User: The target is the THD domain of bovine lymphotoxin-alpha, a cytokine of the TNF family.

Target sequence: PAAHLVGDPSTQDSLRWRANTDRAFLRHGFSLSNNSLLVPTSGLYFVYSQVVFSGRGCFPRATPTPLYLAHEVQLFSPQYPFHVPLLSAQKSVCPGPQGPWVRSVYQGAVFLLTRGDQLSTHTDGISHLLLSPSSVFFGAFAL

Starting nanobody: QLQLVESGGGLVQAGGSMRLSCAASRNTYDYIMGWHRQAPGKQRELVAKIFRDRSGAADSVKGRFTISRDNTKNTVYLQMNSLKVEDTAVYYCAATDIRFRLDYWGQGTQVTVSS

A model of the two together, with the target as the first chain:
Amino acid sequence: PAAHLVGDPSTQDSLRWRANTDRAFLRHGFSLSNNSLLVPTSGLYFVYSQVVFSGRGCFPRATPTPLYLAHEVQLFSPQYPFHVPLLSAQKSVCPGPQGPWVRSVYQGAVFLLTRGDQLSTHTDGISHLLLSPSSVFFGAFAL
Amino acid sequence: QLQLVESGGGLVQAGGSMRLSCAASRNTYDYIMGWHRQAPGKQRELVAKIFRDRSGAADSVKGRFTISRDNTKNTVYLQMNSLKVEDTAVYYCAATDIRFRLDYWGQGTQVTVSS
């Protein structure tokens, strides 16, 4: 089983995953429901996701506040009905002056998954996403 | 590796309260901690679970049982109120390593609710 999803550029206020484009696919029983991948068979899977954030710049201010960016791949299992992090990455930008900026986050690792598990993502910094199929994607495949 | 030891079980009258404790050999902040129970002749069932600041209980005990933890003591608790005879079971503490789905179990503690 294998899946590769890309971000939906038509939803600027949320990160919606899609499989209905020639840059994405669902194979051998993977399905997409409620913005989550449904694992079709138990086994070892490589799970991965990338997001790219960007901004126009960081302005000097009397009380500078960093912009915190985060992206997580989460597991929801019927045995453990919590969304728990499998992969988690964070970036901060803009505590000080900075011109236009870009931050890429790629994560991937192997996990033992059970049929019926759901994989999803959580992202802080949605308004900064560069939503292109080459930059923002989410997938898994069986080993 | 991770060791879990339950305590606090025993005999209690119906309508009473009891608190179970699960002491862990190390910090469990990144584990899904849970309480399960197994009544005689029945399958083990989830009672309550906690992950960091989020918790929940099974429908059969919702409103009566509360799971909590004290990270300074590496201990997870199950507060059981309004106990019923059907709550009689061996209660097990469990921890799951979220990266590899490895389960660790305690030895269990008996809870007996008499009428």

What is the site like?

Advisor: It spans the target's loop residues Q79 to H83 and T114, and strand residues L75, V84 to L86, F111 to L113 and D117. Numbering runs sequentially along each chain, not by an antibody scheme. None of these binders has been made or assayed, so all structures and binding effects are predictions.

User: In which direction does T28->I + R99->E + F100->L push the nanobody's binding?

Advisor: Downward, as predicted, so the start remains the baseline. Neither design can be placed reliably on the target, so contacts cannot explain the effect of these CDR1 and CDR3 mutations.

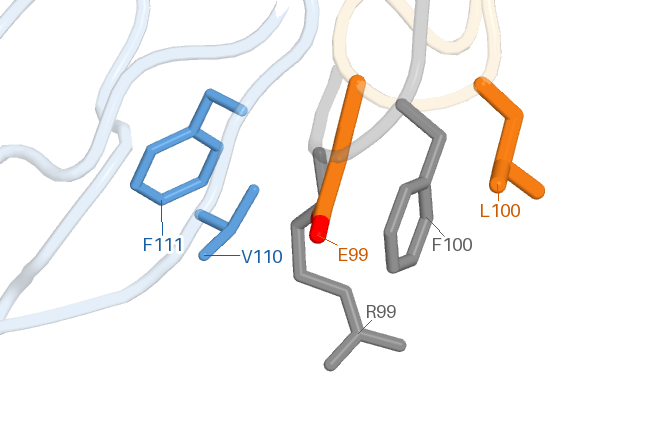
R99->E + F100->L near target V110 and F111, with old side chains gray, new ones orange and target residues blue. Dashes in these pictures mark polar contacts in a single prediction; some don't hold up in repeat predictions, and the text doesn't count them.

User: Does I98->L + R99->I reduce affinity?

Advisor: No, predicted affinity stays about the same, and the baseline stands. Reshaping one CDR3 side chain and removing its neighbor's charge leaves the binding mode unresolved.

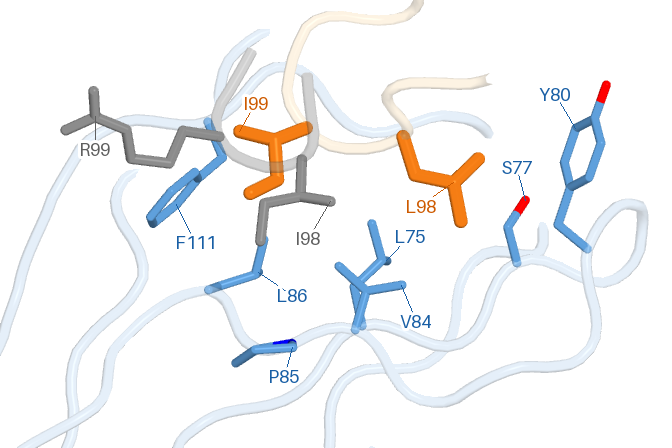
I98->L + R99->I with target Y80, V84, P85, L86 and F111.

User: Explain whether T96->E + R99->E + F100->L gains or loses affinity.

Advisor: It loses predicted affinity and is dropped. CDR3 becomes more acidic, with no dependable contacts to interpret. Both weaker candidates share R99->E + F100->L, which casts suspicion on that pair.

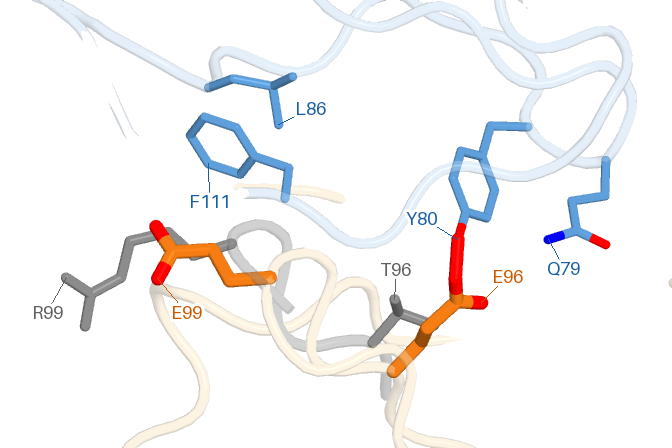
T96->E + R99->E with target Q79, Y80, L86 and F111.

User: Which way does F100->L alone push binding?

Advisor: Nowhere much in the prediction, and it is not kept. The placement is still uncertain, but R99->E becomes the likelier cause of the earlier losses, though it is not isolated.

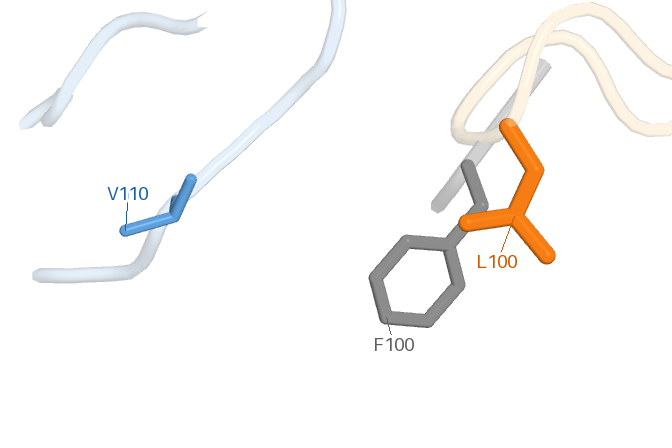
F100->L with target V110.

User: Does R99->P reduce affinity?

Advisor: No, computed affinity is roughly unchanged, so the start stays. Proline removes a charge and restricts the CDR3 backbone, yet no clear binding mode emerges.

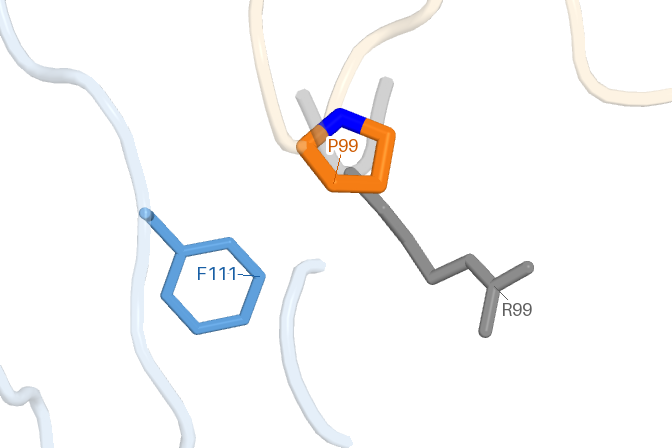
R99->P with target F111.

User: Does I98->Y + R99->L gain or lose against the baseline?

Advisor: It gains predicted affinity and becomes the baseline. The nanobody now takes a definite position: its Y98 rests on target V84 and hydrogen-bonds to the backbone of P85, while its L99 lies against target F111. Tyrosine offers both a ring and a hydrogen-bonding group, and leucine suits an aromatic surface. Together they plausibly anchor CDR3, but the credit cannot be divided.

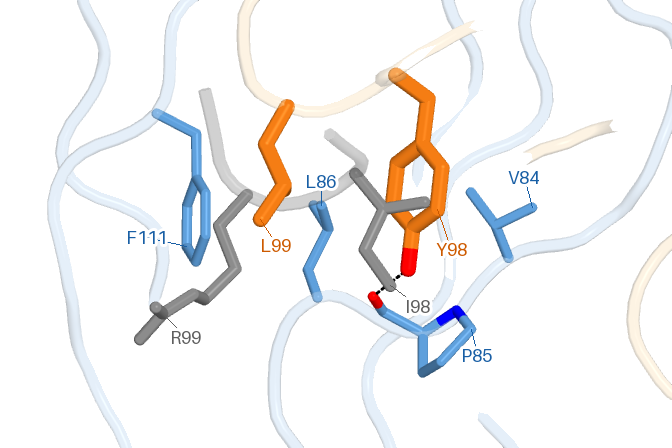
I98->Y + R99->L with target V84, P85, L86 and F111.

User: In which direction does L99->W move binding?

Advisor: Sharply downward in the model, so L99 stays. Leucine's contact with target F111 gives way to an uncertain placement of the whole binder. Tryptophan is also hydrophobic, which suggests that its bulk or shape is the trouble.

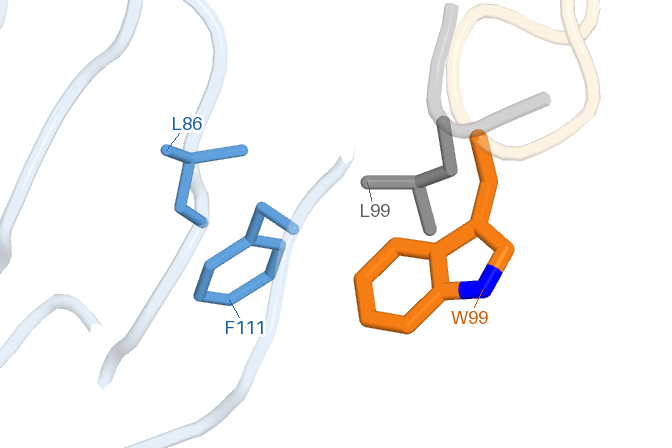
L99->W with target L86 and F111.

User: Does T96->E alone reduce affinity?

Advisor: No, it raises predicted affinity and is carried forward. In CDR3, T96 sits against target Y80, whereas E96 only grazes Q79 and Y80, which hardly explains a gain. The benefit may be indirect, since binder R101 now meets target L112. This mutation also belongs to an earlier losing candidate, so a group's result need not apply to each member.

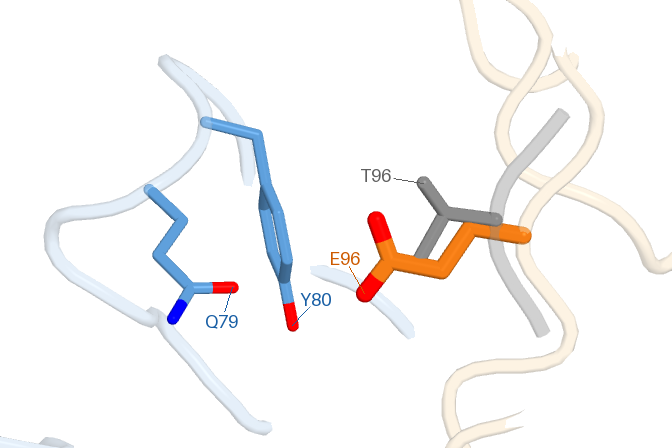
T96->E with target Q79 and Y80.

User: Explain whether S55->D + G56->Q + Y98->M gains or loses affinity.

Advisor: It loses heavily in the prediction and is discarded, with no reliable placement left. In the baseline's CDR2, S55 skims target P81 and F82, and G56 skims P81. Binder Y98 does more, covering target V84 and P85 and bonding to the P85 backbone. Methionine lacks its ring and hydroxyl, a likely cause, although the CDR2 mutations may contribute.

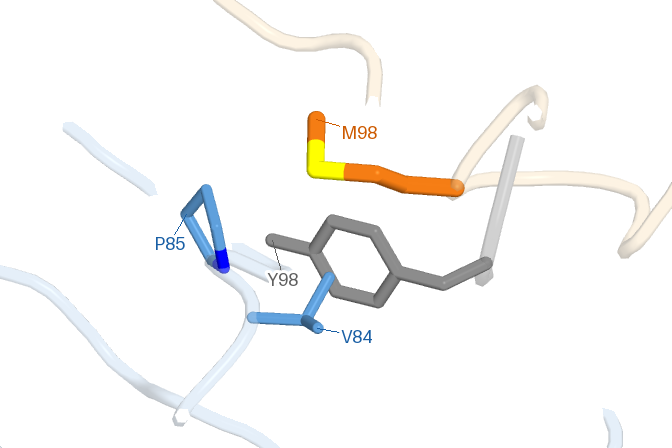
Y98->M with target V84 and P85, the old binder laid onto the new pose.

User: Where does F51->V + R52->F push binding?

Advisor: Far downward, as computed, and the baseline holds. In CDR2, F51 lies across target F82, V84 and P85, while R52 only brushes P85. The candidate has no settled position. Valine may be too small to span that nonpolar patch, but the effect of R52->F cannot be separated out.

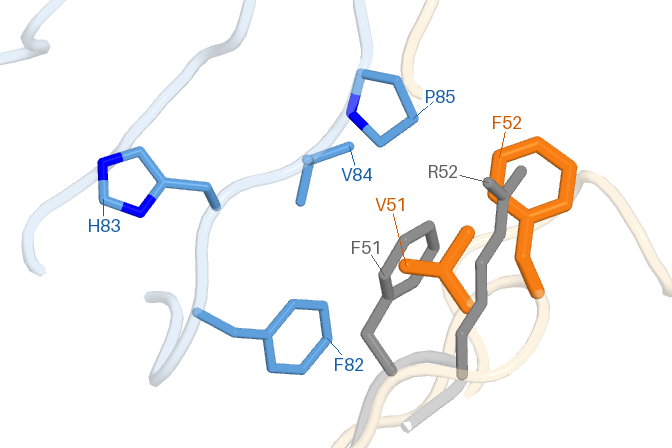
F51->V + R52->F with target F82, H83, V84 and P85.

User: Does I32->V + K49->L + R101->T reduce affinity?

Advisor: No, it slightly raises predicted affinity, and all three mutations enter the baseline. In CDR1, V32 keeps isoleucine's contacts with target Y80 and F82 but loses V84. In CDR2, L49 stays against the same two rings, without lysine's hydrogen bond to the target's Q79 backbone.

In CDR3, T101 makes no lasting contact, giving up arginine's packing and backbone hydrogen bond at target L112, its hydrogen bond to T114 and its salt bridge with D117. Meanwhile, target Y80 gains a hydrogen bond from binder E96 and contact with binder Y98. The small net gain may hide opposing effects.

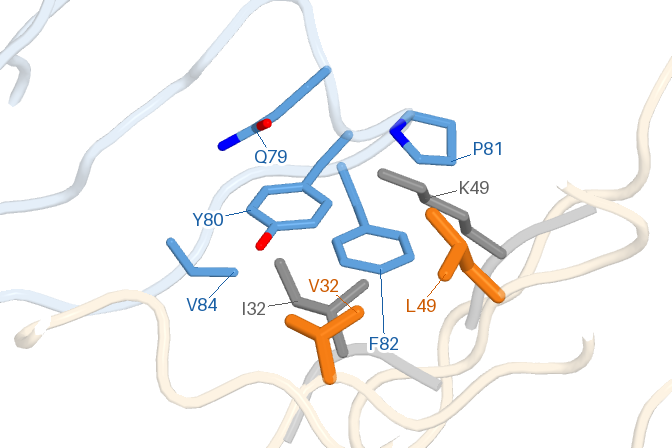
I32->V + K49->L with target Q79, Y80, F82 and V84.

User: Is affinity gained or lost with L49->K + F51->Y?

Advisor: Much predicted affinity is lost, so neither mutation is kept. Binder L49 and F51 together cover target Y80, F82, V84 and P85, whereas the candidate cannot be placed with confidence. Adding a charge and a hydroxyl may be costly against this largely nonpolar surface.

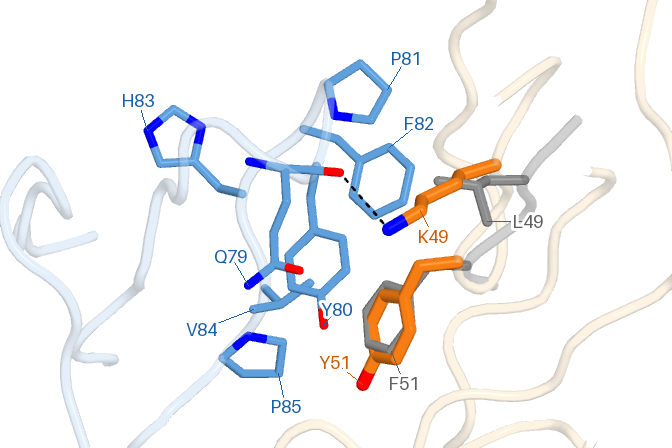
L49->K + F51->Y with target Y80, F82, V84 and P85.

User: In which direction does L49->K alone push binding?

Advisor: Downward in the prediction, so L49 remains. Lysine keeps the contacts with target Y80 and F82, adds P81 and regains the bond to the Q79 backbone. Binder E96 also settles against Y80, but binder Y98 loses its packing with target P85. That loss, or the cost of partly burying a charge, may outweigh the additions. The drop is smaller than for the pair, suggesting that F51->Y does harm of its own.

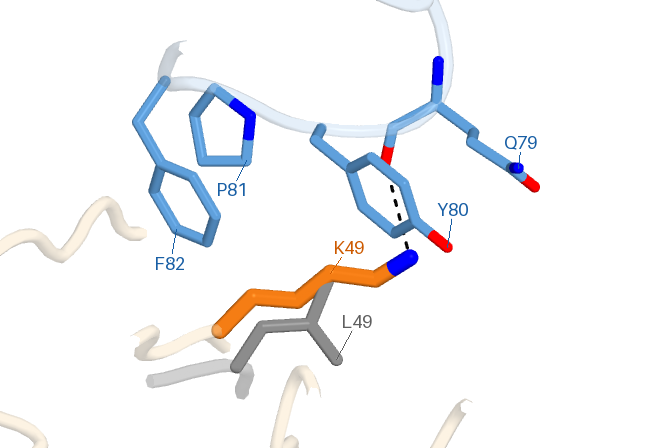
L49->K with target Q79, Y80, P81 and F82.

User: Does V32->I + F51->H + Y98->I reduce affinity?

Advisor: Yes, modelled affinity falls greatly, and the candidate is set aside. The baseline's three residues jointly cover target Y80, F82, V84 and P85, and their replacements yield no trustworthy arrangement. Histidine is more polar than phenylalanine, and isoleucine lacks tyrosine's ring and hydroxyl. Since I32 appears in earlier well-placed designs, positions 51 and 98 are the stronger suspects.

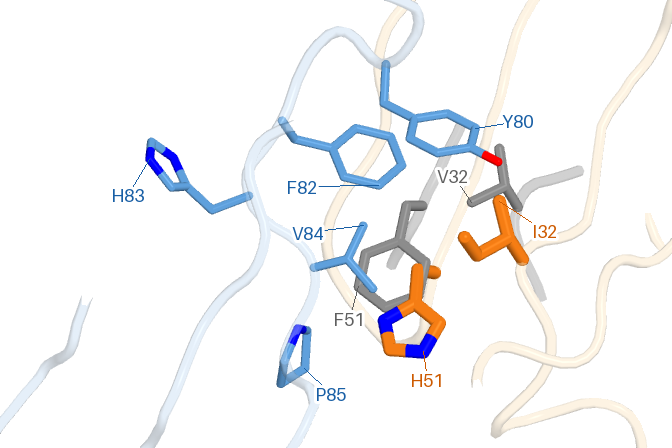
V32->I + F51->H with target Y80, F82, V84 and P85.

User: Explain whether T101->R gains or loses affinity against the baseline.

Advisor: It gains a little predicted affinity and is adopted. Where threonine has no stable partner, arginine reaches target L112, lies against it, hydrogen-bonds to its backbone and forms a salt bridge with target D117. Its length and positive charge appear to suit this spot, so the earlier triple mutation probably succeeds despite R101->T.

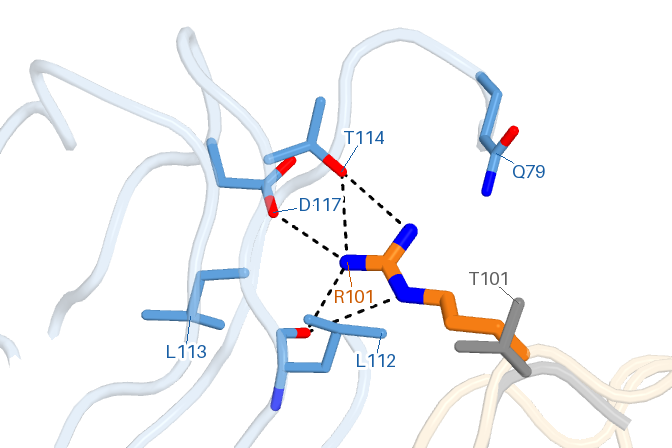
T101->R with target L112, L113, T114 and D117.

User: Which way does L99->E push binding?

Advisor: Steeply downward, as predicted, and leucine is retained. L99 nestles against target L86 and F111, while the E99 candidate has no clear binding mode. A carboxylate there would presumably shed water without finding a polar partner.

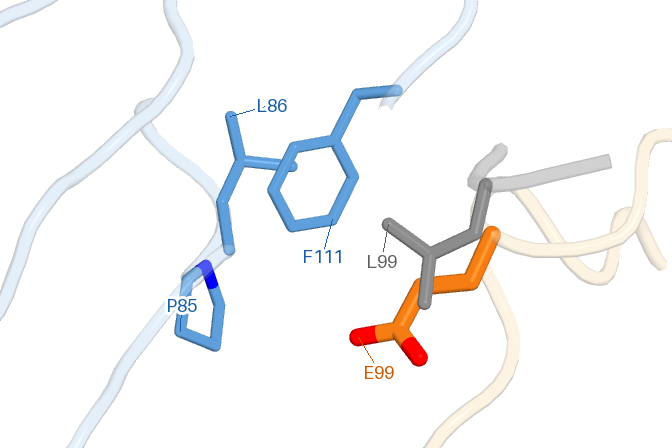
L99->E with target P85, L86 and F111.

User: Which design is best overall?

Advisor: The one carrying I32->V + K49->L + T96->E + I98->Y + R99->L. It is predicted to bind far better than the start, with moderate confidence in its interface.

Its sequence: QLQLVESGGGLVQAGGSMRLSCAASRNTYDYVMGWHRQAPGKQRELVALIFRDRSGAADSVKGRFTISRDNTKNTVYLQMNSLKVEDTAVYYCAAEDYLFRLDYWGQGTQVTVSS

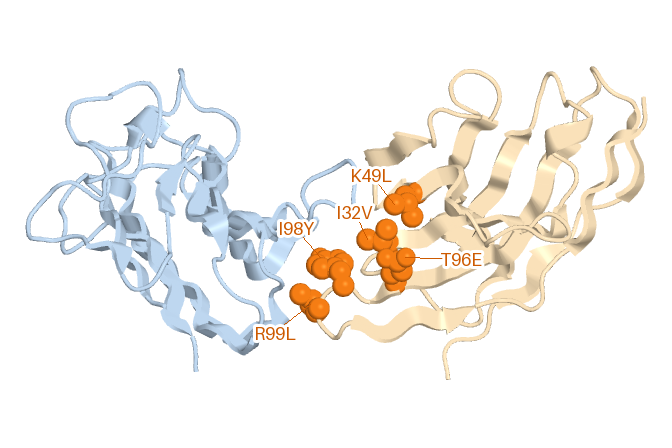
The whole final complex, target pale blue and binder pale orange, with side chains that differ from the start as orange spheres.

User: What does this target want from a binder?

Advisor: The predictions favor nonpolar cover for target Y80, F82, V84 and P85. Binder V32 and L49 meet the two rings, with leucine preferred to lysine at 49, though valine's own benefit is unproven. Binder F51 spans F82, V84 and P85, and binder Y98 touches Y80, V84 and P85 while bonding to the P85 backbone. At binder position 99, leucine provides a medium-sized hydrophobic partner for target L86 and F111.

Polar contacts complete the modelled interface. Binder E96 hydrogen-bonds to target Y80, and binder R101 engages target L112 and D117. Binder R54, never varied, lies against target F82 and bonds to the H83 backbone.

The predictions argue against tryptophan or glutamate at 99, lysine at 49 and, mildly, threonine at 101. They also favor keeping F51 and Y98, since every candidate that replaces either fares far worse, although always alongside other mutations.